Scientist: The surface this antibody Fv covers is a patch of short helices and proline-rich loops on a MucR family transcriptional regulator from Rhodobacterales.

The target sequence is MSGTGAGDGSGRGLRPRPAVPVETSVTPDYIICLETGRKLVLLRRHLRERLNLTPEEYRRKWGLPPEYPMAAPNYARKRAQIYP

The starting design is VH: EVQLQQSGAELVRPGASVKLSCTASGFTFTNSVTHWVKQRPEQGLEWIGRIYPLLGDIRYAPKFQDKATITADTSSNTAYLQLSSLTSEDTAVYYCTRGRITSRQGVDYWGQGTTLTVSS VL: DIQMTQTTSSLSASLGDRVTISCRASQDVSDYLNWYQQKPDGTVKLLIYYINRLYSGVPSRFSGSGSGTDYSLTISNLEQEDIATYFCQQLGSYPYTFGGGTKVEIK

Co-folded model of the target and the binder:
């Protein structure tokens, strides 16, 4: 999937079509990569290893806010409790 | 429809604590962040902090680190702002706001505000 | 902390005027810049997000522009209901600071 769009969630400008609707890509137990459609616990690792994208590049590509998580919420919560 | 219903006006004495509430409806509370904002007439708007309930992640502005405690109760879709050791500087209107996590809109809805008066 | 500066705290304009409100950031905010309208009764609404995106339901006479550290909100045809105070906010890095506000009045 080409990442040539420079849009946001409002639909400004051309944007490549995400693998799932952005609104459904975050669940408590997994995040669905908008590039690949894969269900993941660790999105940051997937972006780096499979796509060579930083979190900021990914958020910019898909029109995402800085608060968009890079790990599944339940995993991130457990990790924060262990490694403050 | 999206609503953020804030608790009523408070009149409190210096040195006390107060807990303000913000109840969400019309959207999935856990799929958003809740911010708190302070407004005094001549001081403008100050961001206090925010909570992302699904992550259990809380962030504070440095100025409010020792003044404010932000919590949430996901069973009642309610965020709270507790302010301790109140002084006249805490007299203000306090807003809760909805922050989006899947849209660049960011902070896109504001509660009606709660007036806190600390009698000095 | 990123300082957000609105140097004009108050302005008066006539109905139908074009009004421009400025906001400057002390450093880059990665385009996460919002504009809010606060009515005299205290009601606050989002007008513009991500520099120049119009929020749903906001009249098209409102527009945003800017790049780097300099941003503007423009009202192309001032109407009575536009009497309000306008704030910018950066959402690029914690703490998510606001400008000091610009109050718009009809003269």
């Amino acid at each position: 999937m080409s990442g040539t769009g420079a849009g946001d969630g409002s639909g400004r400008g051309l944007r490549p079509r995400p693998a799932v609707p952005v609104e459904t890509s975050v669940t408590p137990d997994y995040i669905i990569c908008l590039e690949t459609g894969r269900k993941l616990v660790l999105l940051r690792r997937h972006l780096r290893e499979r796509l060579n994208l930083t979190p900021e590049e990914y958020r910019r590509k898909w029109g995402l806010p800085p608060e968009y998580p890079m790990a599944a919420p339940n995993y991130a919560r457990k990790r924060a409790q262990i490694y403050p | 429809e999206v609503q953020l219903q804030q608790s009523g006006a408070e009149l409190v004495r210096p040195g006390a604590s107060v807990k303000l509430s913000c109840t969400a409806s019309g959207f999935t509370f856990t799929n958003s962040v809740t911010h708190w904002v302070k407004q005094r007439p001549e001081q403008g708007l100050e961001w206090i902090g925010r909570i992302y309930p699904l992550l259990g992640d809380i962030r504070y502005a440095p100025k409010f680190q020792d003044k404010a405690t932000i919590t949430a109760d996901t069973s009642s879709n309610t965020a709270y702002l507790q302010l301790s050791s109140l002084t006249s500087e805490d007299t203000a209107v306090y807003y809760c706001t909805r922050g989006r996590i899947t849209s660049r809109q960011g902070v896109d809805y504001w509660g009606q505000g709660t007036t806190l008066t600390v009698s000095s | 902390d990123i300082q957000m500066t609105q140097t004009t705290s108050s302005l008066s304009a006539s109905l139908g005027d074009r009004v421009t409100i400025s906001c400057r950031a002390s450093q880059d905010v990665s385009d996460y810049l919002n504009w809010y309208q606060q009515k005299p009764d205290g009601t606050v609404k989002l007008l513009i997000y991500y520099i120049n995106r119009l929020y749903s339901g906001v009249p098209s006479r409102f527009s945003g522009s800017g790049s780097g550290t300099d941003y503007s909100l423009t009202i192309s045809n001032l109407e009575q209901e536009d009497i309000a105070t306008y704030f910018c906010q950066q959402l690029g890095s914690y703490p998510y600071t606001f400008g000091g506000g610009t109050k718009v009045e009809i003269k």

Numbering is sequential along each chain, and residues without a VH or VL label belong to the target. How does the binder sit?

Colleague: The structures are models, and the effects on binding are predictions drawn from them, with nothing measured. VH Arg50, VL Tyr94 and VL Tyr96 surround Glu67. VH CDR-H2 lies over Pro73, CDR-H3 reaches Val22 and Tyr68, and VL Asp31 pairs with Arg60.

Scientist: The opening round is VH R104S, in CDR-H3. What happens?

Colleague: It is predicted to be neutral. The arginine rests against Asp8 and Gly63 and hydrogen-bonds to the Arg60 backbone. Serine keeps the Gly63 contact and adds a backbone hydrogen bond there, so the long side chain seems dispensable. The starting design remains the running best.

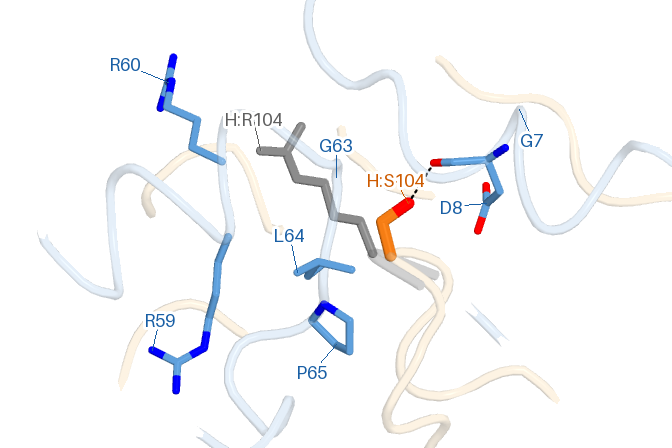
VH R104S near Asp8, Arg60 and Gly63, with the old side chain gray, the new one orange and target residues blue. Each close-up shows one of several predicted models, with close polar atoms joined by dashes; the text goes by what most predictions agree on, which may be fewer bonds.

Scientist: What about VH I101V together with VL Y49E, L91I and Y94L?

Colleague: That set is predicted to be deleterious. Originally VH Ile101 and VL Tyr94 engage Glu67, while VL Tyr49 and Leu91 only graze Asp8 and Pro66. The variant has no reliable placement. Losing the tyrosine's hydrogen bond could matter, but no change can be singled out.

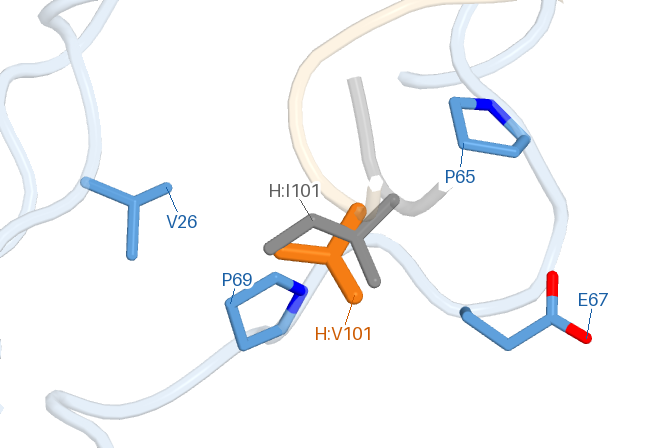
VH I101V with Val26, Pro65, Glu67 and Pro69.

Scientist: And VL Y50K, in CDR-L2?

Colleague: The prediction is deleterious, with the binding position left uncertain. The tyrosine only brushes Arg60. Lysine might bring an unwelcome positive charge toward that arginine, though this is an inference.

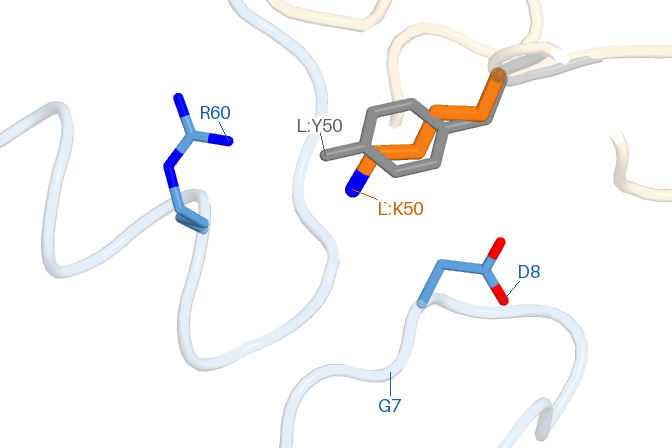
VL Y50K laid onto the earlier design's pose, near Asp8 and Arg60.

Scientist: How does VL Y96A fare, in CDR-L3?

Colleague: It too is predicted to be deleterious. Tyrosine hydrogen-bonds to Glu67, and alanine has neither the reach nor the hydroxyl to do so. No dependable complex emerges, suggesting that this side chain helps anchor the Fv.

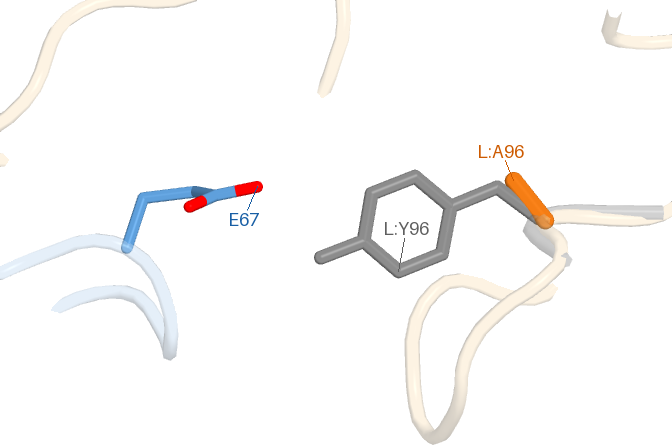
VL Y96A laid onto the earlier design's pose, beside Glu67.

Scientist: What comes of VH L55Y with VL Y49K, Y50A and L91I?

Colleague: Together they are predicted to be neutral, so none is kept. VH Tyr55 extends the leucine's Pro73 contact to Pro69 and Ala76. VL positions 49 and 50 lose their faint contacts, and VL Ile91 still skims Pro66. The binder shifts, gaining contact with Val26 and Glu67 but losing the salt bridges to Glu67 and Arg60. Those effects may cancel.

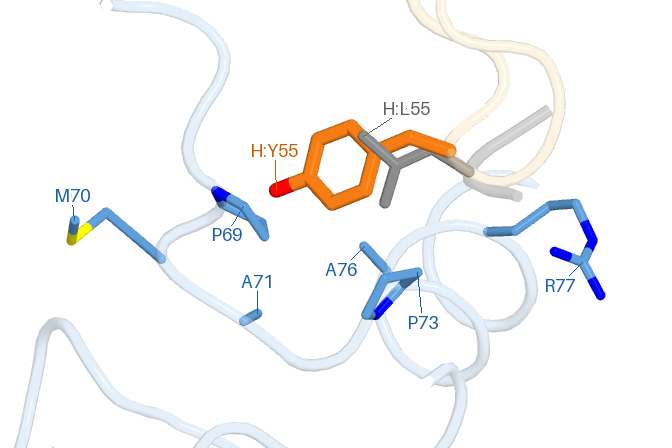
VH L55Y with Pro69, Pro73 and Ala76.

Scientist: Next is VH L54G, in CDR-H2.

Colleague: The predicted effect is neutral. Leucine lies against Pro28 and Pro73, and glycine gives that up while keeping the backbone hydrogen bond to Arg77. The side chain apparently adds little net benefit.

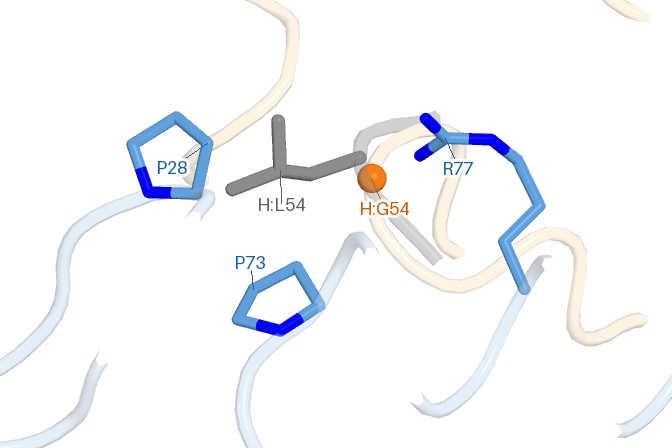
VH L54G with Pro28, Pro73 and Arg77.

Scientist: What does VH T102L do in CDR-H3?

Colleague: It is predicted to be deleterious. Threonine nestles against Val22 and Tyr68, whereas the leucine variant finds no convincing fit. Although those neighbors are hydrophobic, the space may suit only a compact side chain.

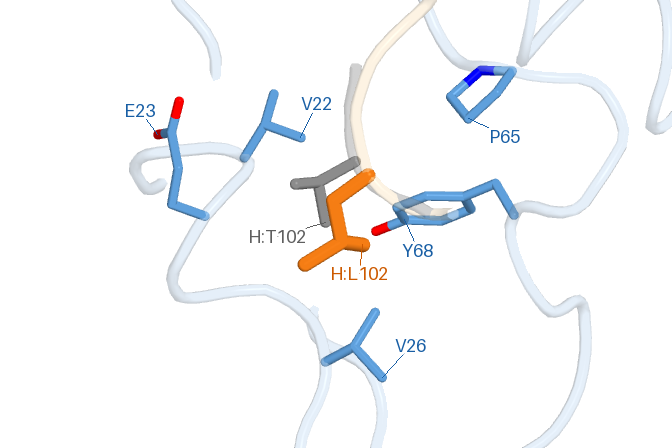
VH T102L with Val22, Glu23, Val26 and Tyr68.

Scientist: And VL Y50M?

Colleague: Methionine is predicted to be deleterious, again without a trustworthy placement. It is uncharged, so repulsion from Arg60 cannot explain both this and the lysine result. Alanine is tolerated, but amid other changes and with a shifted binder. The tyrosine's faint contact doesn't explain the pattern.

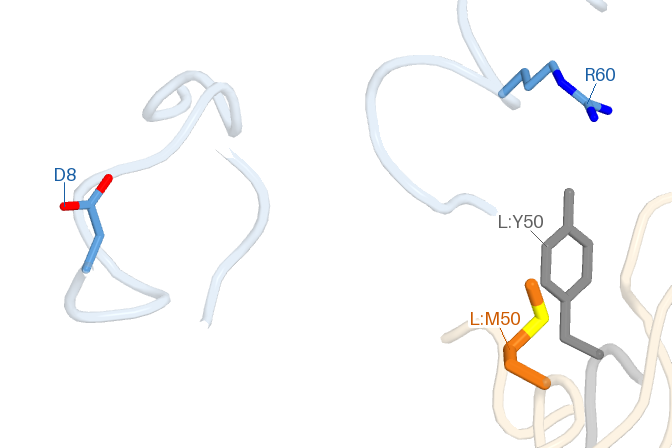
VL Y50M near Asp8 and Arg60.

Scientist: What about VL N52S, in the same loop?

Colleague: That is predicted to be neutral. Neither small polar residue makes lasting contact with the target. VH Thr102 picks up Glu23 elsewhere, without a clear benefit.

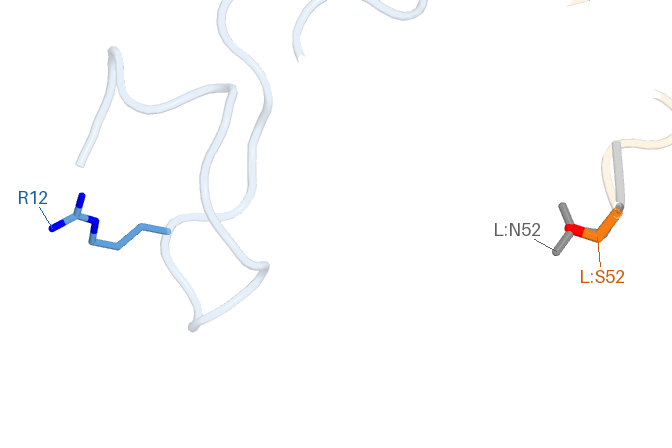
VL N52S near Arg12.

Scientist: And VL S30N, in CDR-L1?

Colleague: Neutral is the prediction here too. Serine and asparagine both just graze Arg60, and the same VH Thr102 contact with Glu23 appears. The running best is still the starting design.

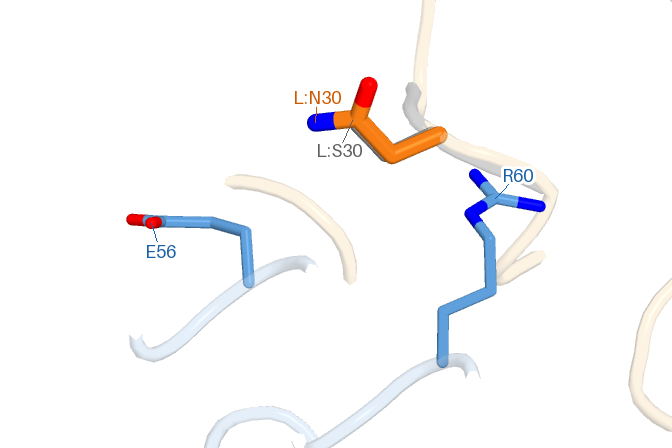
VL S30N with Glu56 and Arg60.

Scientist: How do VH N31R, L55D, S103G and Q105S fare together?

Colleague: They are predicted to be beneficial, and all four enter the running best. In CDR-H1, VH Arg31 reaches the Val26 backbone with a hydrogen bond, where asparagine has no steady partner. VH Asp55 keeps the Pro73 contact and adds Ala76. VH Gly103 skims Pro65 but no longer Gly63, and VH position 105 stays clear of the target.

Elsewhere, VH Val33, Tyr52 and Ile101 gain contact with Glu67, Pro73 and Pro69 respectively, while VH Arg104 loses its bond to Arg60. A snugger fit is a plausible reason, but the credit belongs to the group.

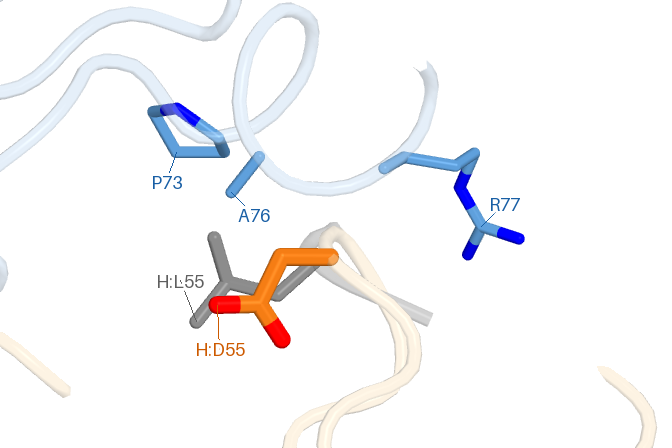
VH L55D with Pro73, Ala76 and Arg77.

Scientist: On that background, what does VH R104P do?

Colleague: It is predicted to be beneficial and is carried forward. The arginine now forms a salt bridge with Asp8 and bonds to the Gly63 backbone, but sits near the like charge of Arg15. Proline only lightly touches Gly63 and Pro65. Relieving repulsion may help, yet serine also removes the charge and is neutral in the starting design, so proline's stiffening of the loop may matter too.

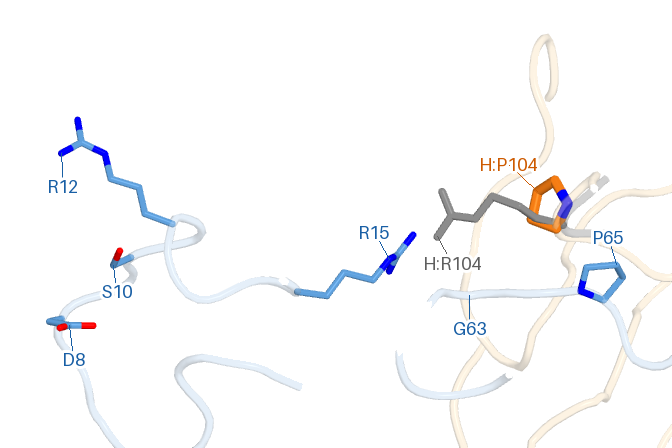
VH R104P with Asp8, Arg15, Gly63 and Pro65.

Scientist: And VH G103W, next door?

Colleague: Tryptophan is predicted to be deleterious. Despite its size, it merely grazes Pro65 as glycine does, and VL Leu91 loses its contact with Pro66. The bulk probably disturbs the fit nearby.

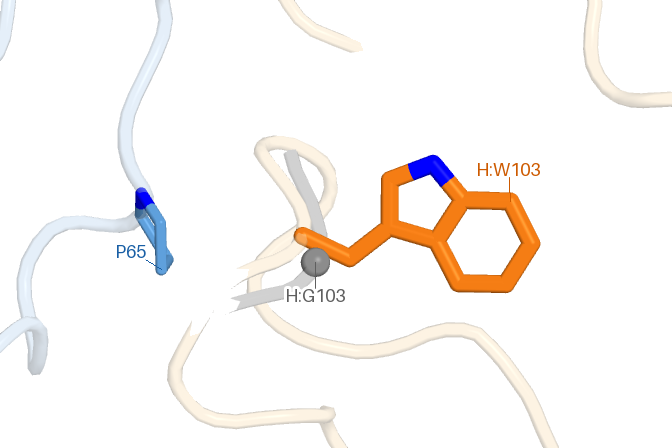
VH G103W beside Pro65.

Scientist: What about VH D55Q, R100Y and G106K with VL D31Y?

Colleague: The combination is predicted to be strongly deleterious, and the Fv can no longer be placed reliably. Beforehand, VH Asp55 rests on Pro73, VH Arg100 and Gly106 brush Pro65 and Pro66, and VL Asp31 pairs with Arg60. Tyrosine cannot make that salt bridge, and lysine could crowd the glycine's space, but the causes can't be separated.

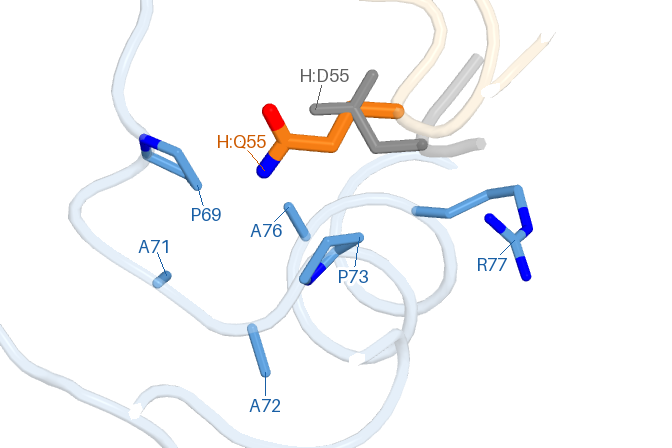
VH D55Q with Pro69, Pro73, Ala76 and Arg77.

Scientist: How does VH T102E turn out?

Colleague: It is predicted to be strongly deleterious. In the running best, threonine fits among Val22, Glu23, Val26 and Tyr68. Glutamate retains only Val22 and Glu23, although VH Ile101 picks up Val26. As with leucine, a longer side chain seems ill suited, and this one also brings negative charge beside Glu23.

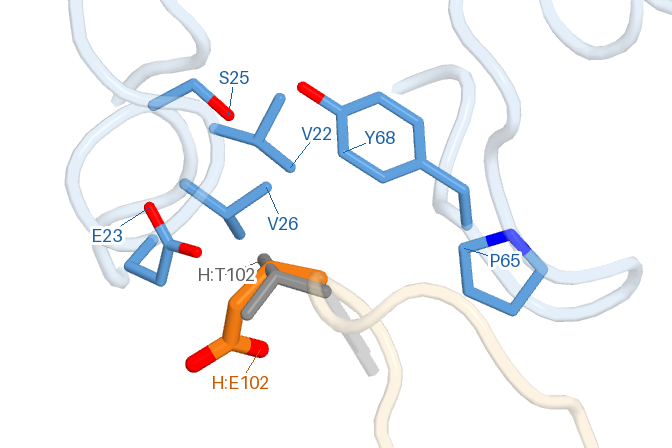
VH T102E with Val22, Glu23, Val26 and Tyr68.

Scientist: And VH R100D, in CDR-H3?

Colleague: This charge reversal is predicted to be beneficial and joins the running best. Both residues scarcely reach Pro65, so direct contact doesn't explain it. VH Arg31 gains a hydrogen bond to the Glu23 backbone and VH Ile101 meets Val26, which suggests an indirect effect on how the loops sit.

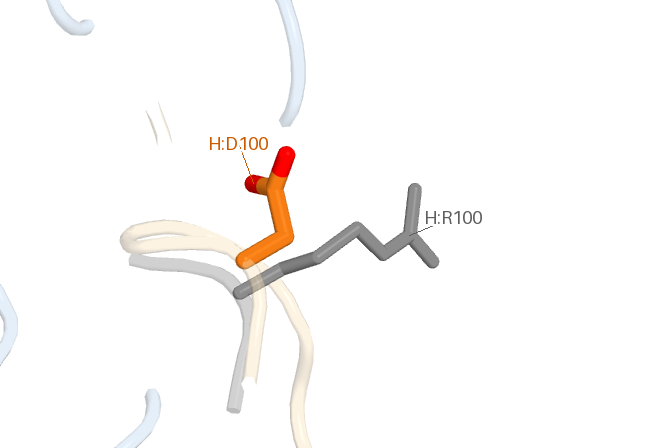
Close-up of VH R100D, with no target residue near enough to be drawn.

Scientist: What happens with VL Y96S?

Colleague: The predicted effect is strongly deleterious, with no settled binding position. Tyrosine both lies against Glu67 and hydrogen-bonds to it. Serine has a hydroxyl but is much shorter. Taken with alanine, this suggests the ring is needed to fill the space and deliver the hydroxyl.

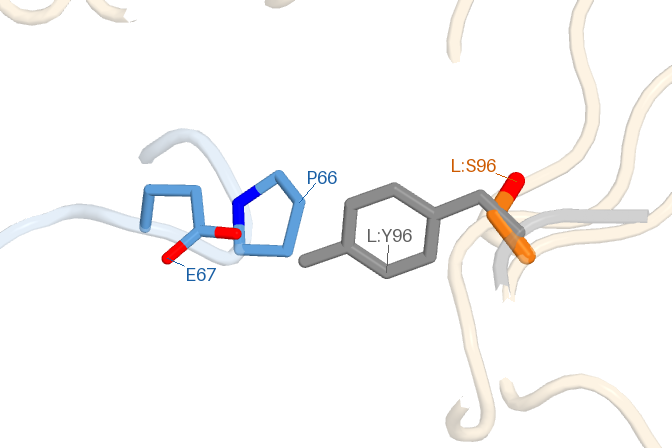
VL Y96S laid onto the earlier design's pose, with Pro66 and Glu67.

Scientist: And VH D55L, G103S and P104S with VL N52D?

Colleague: That set is predicted to be strongly deleterious. VH Leu55 adds Ala76 to the Pro73 contact, the two VH serines stay lightly in touch around Pro65, and VL Asp52 newly grazes Arg12. However, VH Tyr52 lets go of Pro73, VH Ile101 of Glu67, and VL Leu91 of Pro66. Undoing the glycine and proline may reshape CDR-H3, though no change is isolated.

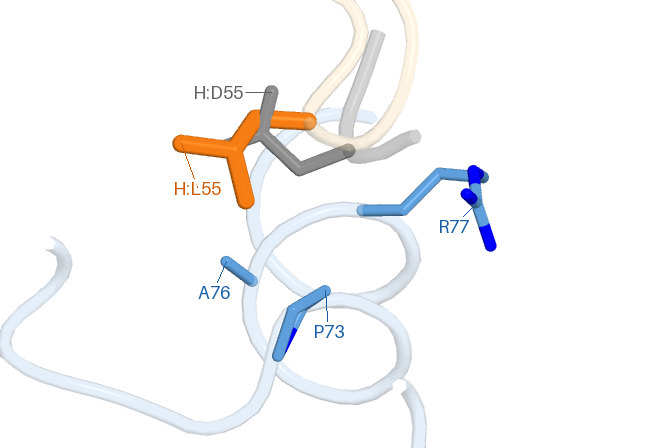
VH D55L with Pro73, Ala76 and Arg77.

Scientist: Which design comes out best overall?

Colleague: The one carrying VH N31R, L55D, R100D, S103G, R104P and Q105S, with VL unchanged. Its predicted binding is far better than the start's, and its interface is modelled with confidence.

Its sequence is VH: EVQLQQSGAELVRPGASVKLSCTASGFTFTRSVTHWVKQRPEQGLEWIGRIYPLDGDIRYAPKFQDKATITADTSSNTAYLQLSSLTSEDTAVYYCTRGDITGPSGVDYWGQGTTLTVSS VL: DIQMTQTTSSLSASLGDRVTISCRASQDVSDYLNWYQQKPDGTVKLLIYYINRLYSGVPSRFSGSGSGTDYSLTISNLEQEDIATYFCQQLGSYPYTFGGGTKVEIK

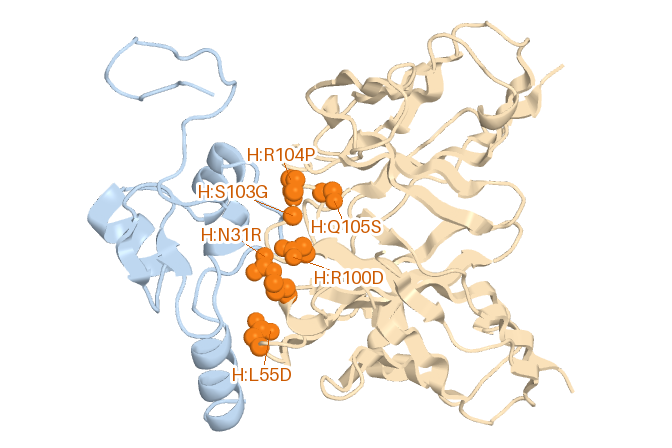
The whole final complex, with the target pale blue, the binder pale orange and side chains that differ from the start as orange spheres.

Scientist: So what does this target want from a binder?

Colleague: The predictions favor enclosing Glu67, with a positive charge at VH Arg50, long hydrogen-bonding aromatics at VL Tyr94 and Tyr96, and nonpolar contact from VH Val33 and Ile101. They favor a compact threonine at VH 102, among Val22, Val26 and Tyr68. Of these, VL Tyr96 and VH Thr102 have the clearest support from single changes.

Around them, VL Tyr32 and Leu91 cover the stretch from Leu64 to Pro66, VH Tyr52, Leu54 and Asp55 cover Pro73, VL Asp31 pairs with Arg60, and VH Arg31 reaches the target's backbone. In CDR-H3, the predictions prefer aspartate at VH 100 and proline at VH 104, although both hardly touch the target.

They argue against shortening VL Tyr96, lengthening or charging VH Thr102, adding bulk at VH 103, and putting lysine or methionine at VL 50.